The target, a putative thioesterase domain-containing protein from Chitinibacteraceae: MPVSDFAARWTARLQTGFPVLAAMQVTLRGDASGWSLHAPFDPNRNDHATAFGGSLSTLATIAGWLYTNEAAGGVVAADRVDVVIQSGNAHFVAPLHADLVATVLPVGDADLAAFRRTLARRGRARLAVHVSVGDGTAEAVRFTGQYVAVRLPERD

The starting design, a minibinder of 67 residues: NEYTFEIPLEKAAATLAAIDAAAQAHLDSGGTVTESFERIDDDTLSFIVTFERGGEEVTFEFIFRRR

Predicted structure:
């Protein structure tokens, strides 16, 4: 499959902006209408031949962060918004013995509209994002992150 | 059953590594693990881990604090 401009741009931004994600060899696959984050098993394994819990949590967290950034980008210019995670919850349901795949479950239209409206009006909005991490078929981790998007002050 | 520990923030990495090892062993045995975190304030992070198997749960809370 040819790499989309969306995937190439985000993969470069993640690896350049987050040295830990470069070490994990994180890539984005797909396009703006549907994407997932990927990391190879080998650099992300623990000493028991399973995927490292820290890598699973990190991949899930970044997936939700990226989704929130994309959601905010329709309201505030990308260089004028900052997204941080306030809290996270990871439910580990099975060990993973394969390459890591994080898939974001789309936020419902009403919740997304409310997020965008609040960000536009108040300069600050919260978004709950659900992420599934596994091998692309079987789930190993169910993650929910509470993200906060904040409009940055005007530059002079 | 719930247990709460206060841990100096400089020891958070070692504490989380130990939790990871316990979580891995628990998953290998057929149980499930839930981890959650919340930033309480600039100096305090709450981390909660729950180990579940067969309907029985044990929950540990770690309050990481800068001192």
């Amino acid at each position: 499959m040819p790499v989309s401009d969306f995937a190439a741009r985000w993969t470069a931004r993640l690896q350049t902006g987050f040295p830990v994600l470069a070490a994990m060899q994180v890539t984005l696959r797909g396009d703006a209408s549907g994407w997932s984050l990927h990391a190879p098993f080998d650099p992300n394994r623990n000493d028991h031949a399973t995927a490292f819990g820290g890598s699973l949590s990190t991949l899930a967290t970044i997936a939700g962060w990226l989704y929130t950034n994309e959601a905010a980008g329709g309201v505030v210019a990308a260089d004028r918004v900052d997204v941080v995670i306030q809290s996270g919850n990871a439910h580990f349901v099975a060990p993973l013995h394969a390459d890591l795949v994080a898939t974001v479950l789309p936020v419902g239209d009403a919740d997304l509209a409310a997020f965008r409206r609040t960000l536009a009006r108040r300069g600050r909005a919260r978004l709950a994002v659900h992420v599934s991490v596994g091998d692309g078929t079987a789930e190993a981790v169910r993650f929910t992150g509470q993200y906060v998007a904040v409009r940055l002050p005007e530059r002079d | 059953n719930e247990y709460t520990f206060e841990i100096p923030l400089e020891k958070a990495a070692a504490t989380l590594a130990a939790i990871d090892a316990a979580a891995q062993a628990h998953l290998d045995s057929g149980g499930t693990v839930t981890e959650s975190f919340e930033r309480i304030d600039d100096d305090t992070l709450s981390f909660i881990v729950t180990f579940e198997r067969g309907g029985e749960e044990v929950t540990f809370e770690f309050i990481f604090r800068r001192r």

The site combines a target strand, Ile85 to Phe92, with nearby loops carrying Asn46, Thr50 and Pro95. The binder's second strand pairs with that strand through backbone hydrogen bonds from Val33, Glu35, Phe37 and Arg39, while its first helix presents Gln24 and Leu27 to the loops. All structures here, and all verdicts on whether a swap helps binding, are computed rather than measured. Each trial alters the parent sequence, meaning the best design so far.

## Trial 1: Two helix alanines

What happens when the binder's helix takes A21D and A23M? The pair is predicted to strengthen binding. Neither alanine has a steady partner, whereas Met23 lies against target Phe92, a good match for its flexible, nonpolar chain. Binder Asp20 also gains contacts with target Asn46, Phe52 and Gly53. These gains apparently outweigh placing Asp21 near the like-charged target Asp47 and losing binder Gln24's hydrogen bond to Asn46. Both swaps are kept.

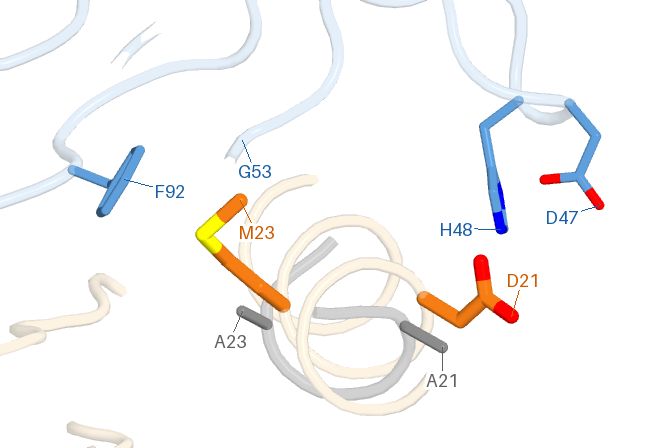
A21D and A23M, with old side chains in gray, new ones in orange, and target Asp47, His48, Gly53 and Phe92 in blue. Only one of the repeated predictions is pictured each time, with dashes for its possible hydrogen bonds; the text follows the consensus of the predictions, so the two can differ.

## Trial 2: Lysine at position 25

How does A25K, further along the helix, fare? It is predicted to be helpful and joins the parent sequence. Alanine has no steady target contact here, but lysine rests against target His48, so its longer reach probably explains the gain.

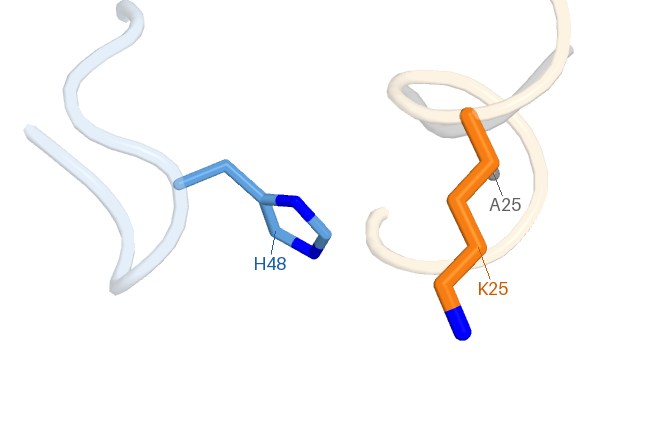
A25K beside target His48.

## Trial 3: Helix, strand and loop

What follows from D28L, R39I and G54D together? They are predicted to stabilize the complex, and all are carried forward. In the helix, Asp28 only grazes target Pro95, while Leu28 settles against both Pro95 and Thr50, whose carbon surfaces suit a nonpolar side chain. Ile39 keeps arginine's backbone bonds to target Gln86, and binder loop position 54 stays out of contact. Leucine is a plausible cause, though it is not tested alone.

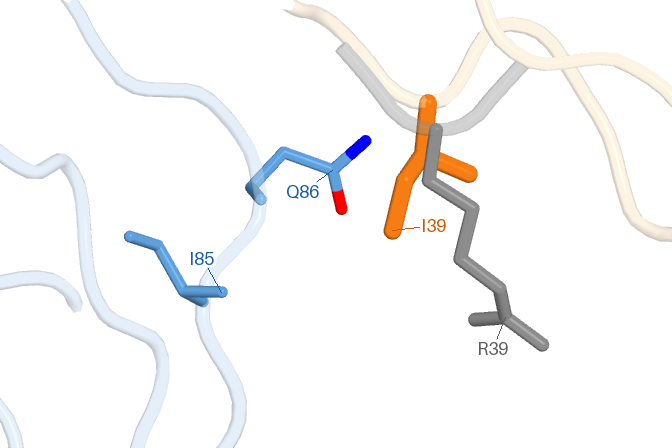
R39I with target Ile85 and Gln86.

## Trial 4: Along the pairing strand

How does the binder's second strand take T34Y, E35I and I39Y? This design is predicted to bind worse, so the parent sequence stands. Tyr34 hydrogen-bonds to target His91 as threonine does and also leans on it, and Ile35 preserves the contacts with target Ala90 and Phe92. Tyr39 loses part of the bonding to target Gln86, and binder Ser36 trades its hydrogen bond to target Asn89 for simple contact. The added packing may not repay those losses.

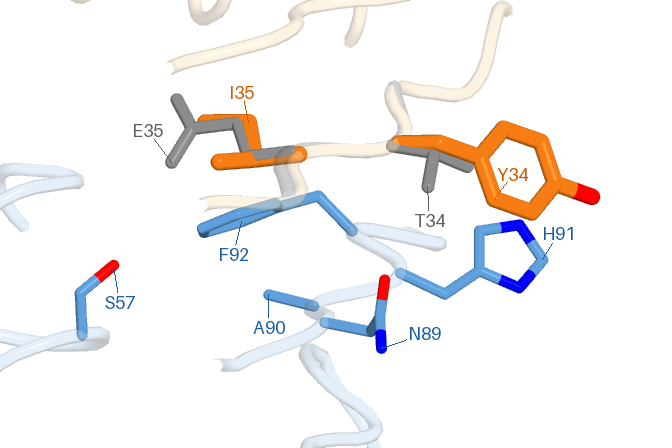
E35I and T34Y with target Asn89, Ala90, His91 and Phe92.

## Trial 5: Positions 24 and 25

What do Q24Y and K25N do in the helix? They are predicted to weaken binding and are dropped. Gln24's amide hydrogen-bonds to target Thr50 and the Ala51 backbone; tyrosine touches target His48 and Thr50 but makes neither bond. Asn25 gives up lysine's contact with His48, and binder Leu28 loses its hold on target Thr50 and Pro95, perhaps displaced by the ring.

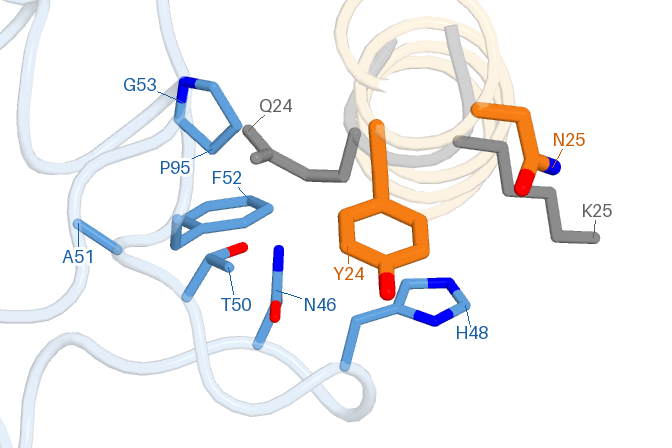
Q24Y and K25N among target His48, Thr50, Ala51 and Pro95.

## Trial 6: Positions 20, 33 and 37

What if D20A in the helix accompanies V33R and F37A in the strand? The combination is predicted to diminish binding greatly and is discarded. In the parent sequence, Asp20 engages target Phe52 and Gly53, Val33 meets target Phe92, and Phe37 covers target Ile85, Ser87 and Gly88. The variant cannot be placed reliably on the target, so it offers no contacts to interpret.

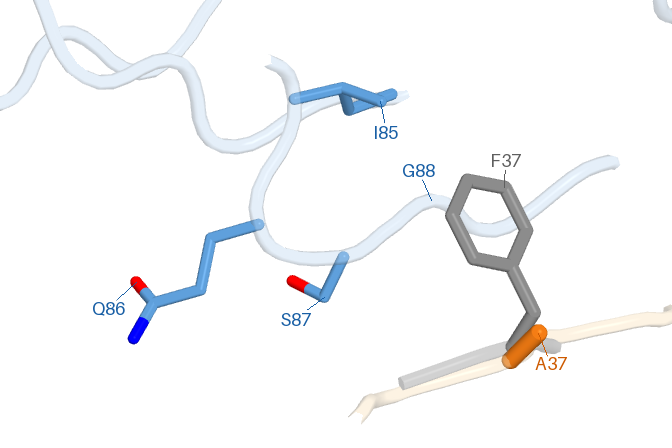
F37A with target Ile85, Gln86, Ser87 and Gly88.

## Trial 7: Positions 32, 33 and 38

Where do the strand swaps T32I, V33A and E38K lead? They are predicted to be harmful and are not kept. Positions 32 and 38 still touch target Val93 and Ser87, respectively. Ala33 retains its backbone bond to target Phe92 but lacks valine's nonpolar contact with that residue, the likeliest source of the decline.

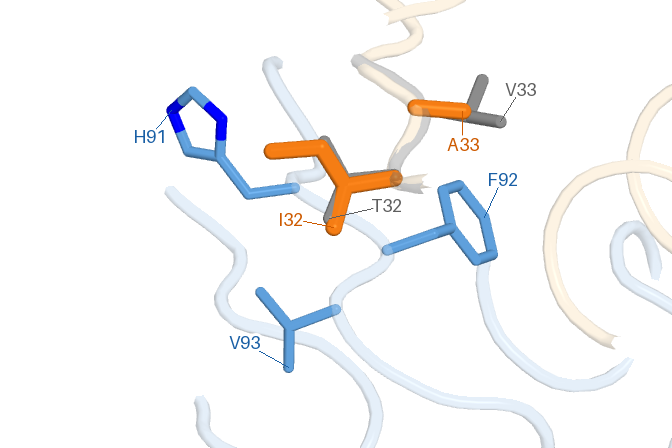
V33A and T32I near target His91, Phe92 and Val93.

## Trial 8: Two aspartates and a threonine

What is the effect of D20V, D21S and T32F? Binding is predicted to weaken sharply, leaving the parent sequence in place. Val20 touches target Gly53, but its side chain cannot hydrogen-bond to the backbone as aspartate does. Ser21 loses the bond that Asp21 now makes with target His48, and Phe32 merely brushes target Phe92 and Val93. Binder Met23 and Gln24 lose contacts too, suggesting that the helix sits differently.

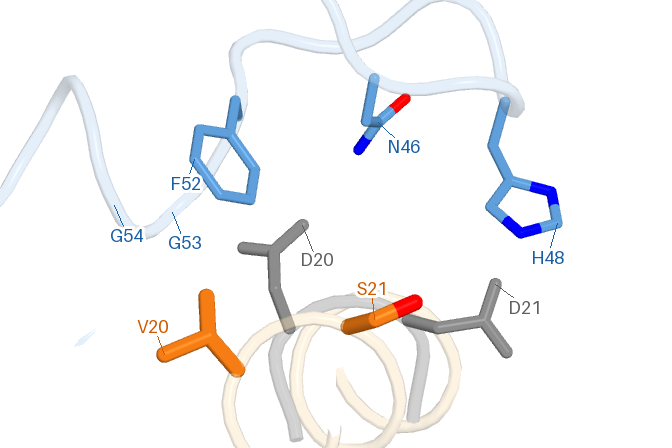
D20V and D21S with target Asn46, His48, Phe52 and Gly53.

## Trial 9: Positions 28 and 37

How do L28F in the helix and F37E in the strand work out? They are predicted to destabilize the complex and are set aside. Phe28 keeps leucine's partners and adds target His97. Glu37 still pairs with target Gly88 but no longer covers Ile85 or Ser87. A charged group is probably a poor substitute for a ring beside nonpolar Ile85, although binder Gln24 also loses its bond to target Ala51.

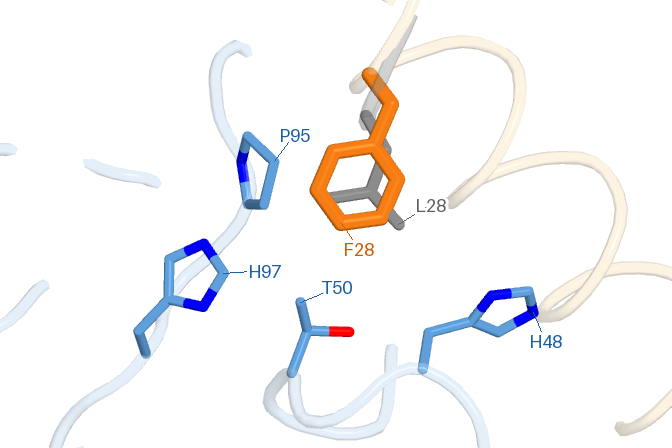
L28F with target His48, Thr50, Pro95 and His97.

## Trial 10: Alanines at 21 and 23

What happens if D21A and M23A restore the original residues? The result is predicted to bind far worse, so Asp21 and Met23 stay. The hydrogen bond to target His48 and methionine's contact with target Phe92 both disappear, and binder Gln24 lets go of His48 and Ala51. This supports the pair's value without separating their contributions.

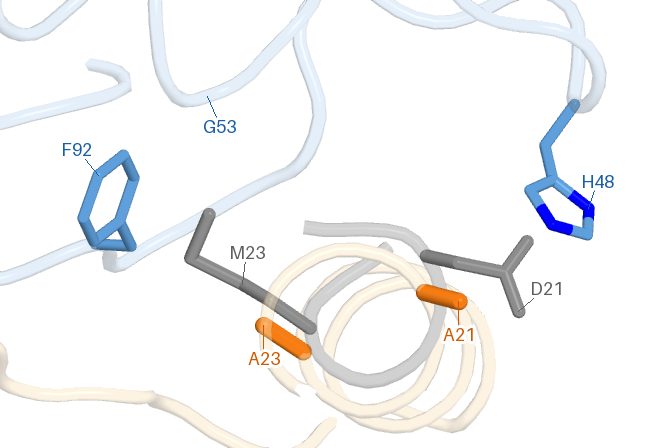
M23A and D21A with target His48, Gly53 and Phe92.

## Trial 11: Aspartate at position 34

Does the strand swap T34D change anything? It is predicted to be harmless but no better, and the parent sequence keeps threonine. A hydrogen bond to target His91 gives way to one with target Asn89, which also bonds to binder Glu35's backbone. The exchange appears roughly even.

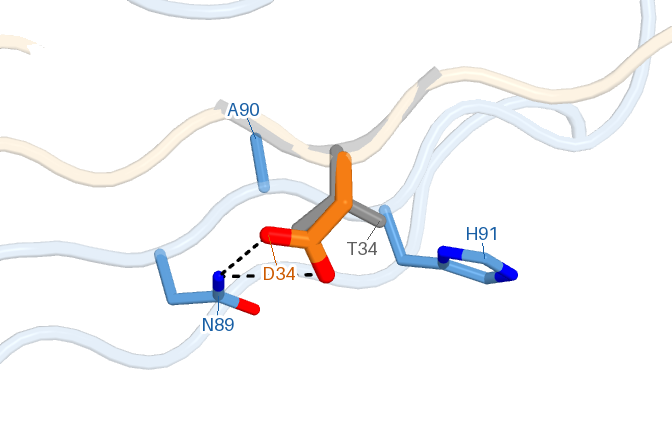
T34D beside target Asn89, Ala90 and His91.

## Trial 12: Positions 20 and 21

How does the helix respond to D20M and D21A? These swaps are predicted to be very harmful and are dropped. Met20 lies against target Phe52 and Gly53 without aspartate's hydrogen bond, and Ala21 loses target His48. Binder Gln24 switches its bonds from target Thr50 and Ala51 to Asn46 and His48. Nonpolar contact seems unable to replace the original polar network.

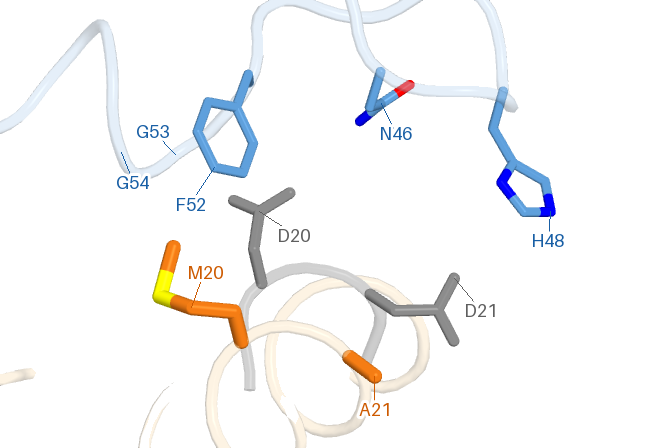
D20M and D21A near target Asn46, His48, Phe52 and Gly53.

## Trial 13: Positions 20 and 39

What about D20L paired with I39Y? The pair is predicted to destabilize the complex severely and is not adopted. Leu20 touches target Phe52, Gly53 and Gly54 but loses the bond to Gly53, and binder Asp21 and Lys25 part from target His48. Tyr39 touches target Gln86 without backbone pairing. Since I39Y accompanies a smaller decline in trial 4, suspicion falls on losing Asp20.

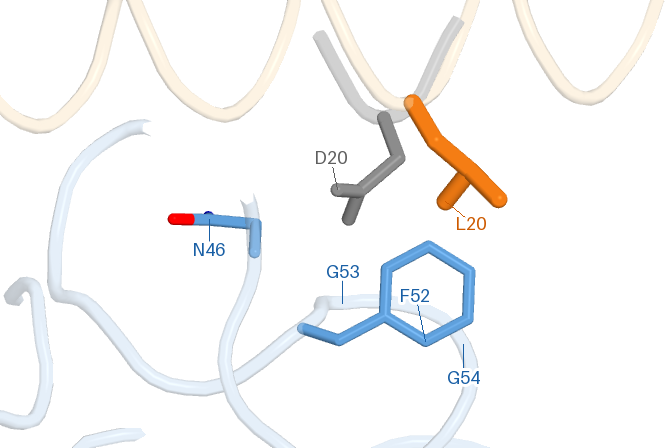
D20L with target Asn46, Phe52, Gly53 and Gly54.

## Trial 14: Positions 26 and 46

What comes of H26V in the binder's helix and S46R in its third strand? Together they are predicted to boost binding, and both enter the parent sequence. Neither position has a steady target contact before or after. Binder Ser36 goes from hydrogen-bonding with target Asn89 to simply touching it, but the contacts do not explain the gain.

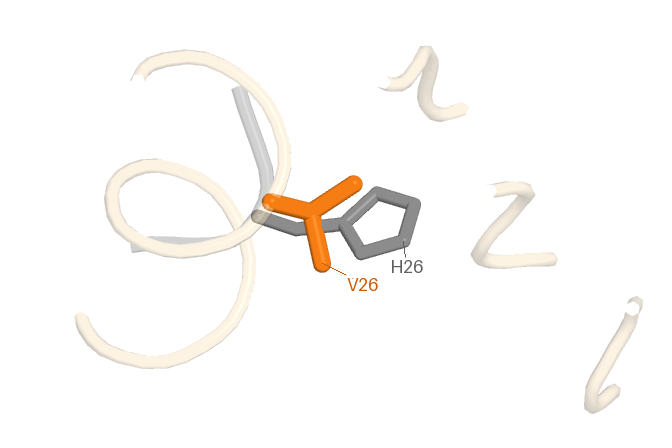
H26V, with no target residue near enough to draw.

## Trial 15: Leucines on the strand

How do V33L and E35L fare? They are predicted to diminish binding substantially and are discarded. Both leucines keep the backbone pairing and the contact with target Phe92, and Leu33 even adds a backbone hydrogen bond to target His91, so the contacts leave the loss unexplained. One possibility is that branched valine supports the strand better, another that position 35 prefers a polar side chain.

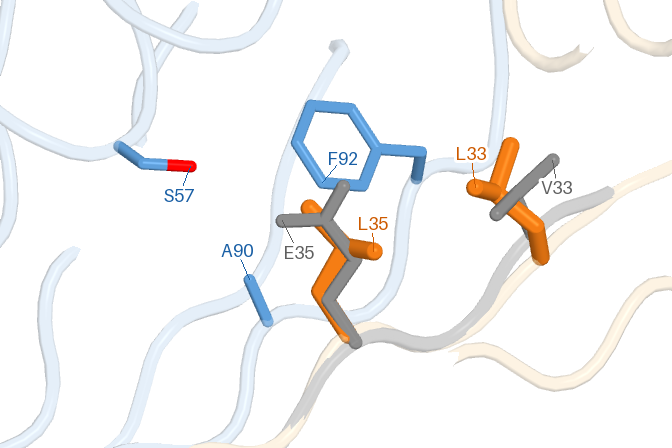
E35L and V33L with target Ser57, Ala90 and Phe92.

## Trial 16: Alanine at position 29

What does S29A do in the helix? Binding is predicted to stay about the same, and serine is retained. Neither side chain makes steady contact with the target, which fits the lack of effect.

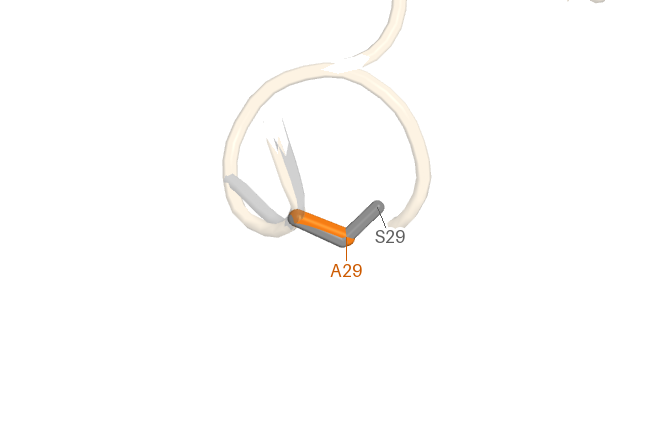
S29A, with no target residue close enough to show.

## What the target wants

The best design comes from trial 14 and is predicted to bind far better than the start. It carries A21D, A23M, A25K, H26V, D28L, R39I, S46R and G54D.

Its sequence: NEYTFEIPLEKAAATLAAIDDAMQKVLLSGGTVTESFEIIDDDTLRFIVTFERDGEEVTFEFIFRRR

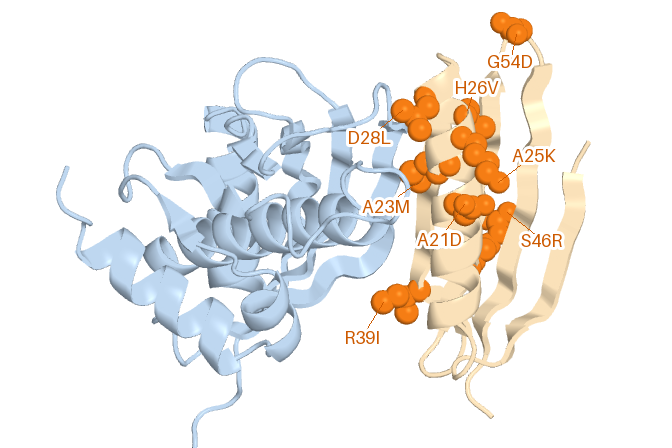
The final complex, with the target pale blue, the binder pale orange, and side chains that differ from the start as orange spheres.

The predictions favor a binder strand that pairs with the target backbone from Gln86 to Phe92, with valine at position 33 against Phe92 and an aromatic ring at 37 over target Ile85. Binder position 34 accepts either threonine or aspartate as a hydrogen-bonding partner.

On the helix, they favor polar side chains toward target residues 46 to 53: binder Asp20 for Asn46 and Gly53, Asp21 for His48, Gln24 for Thr50, and the long Lys25 alongside His48. Nonpolar Met23, Leu27 and Leu28 suit the target surface around Phe92 and Pro95.

Designs are predicted to suffer when they make binder position 20 or 35 nonpolar, put tyrosine at 24 or 39, or replace Asp21, Met23, Val33 or Phe37. These warnings come from combined swaps, so each position's share remains an inference.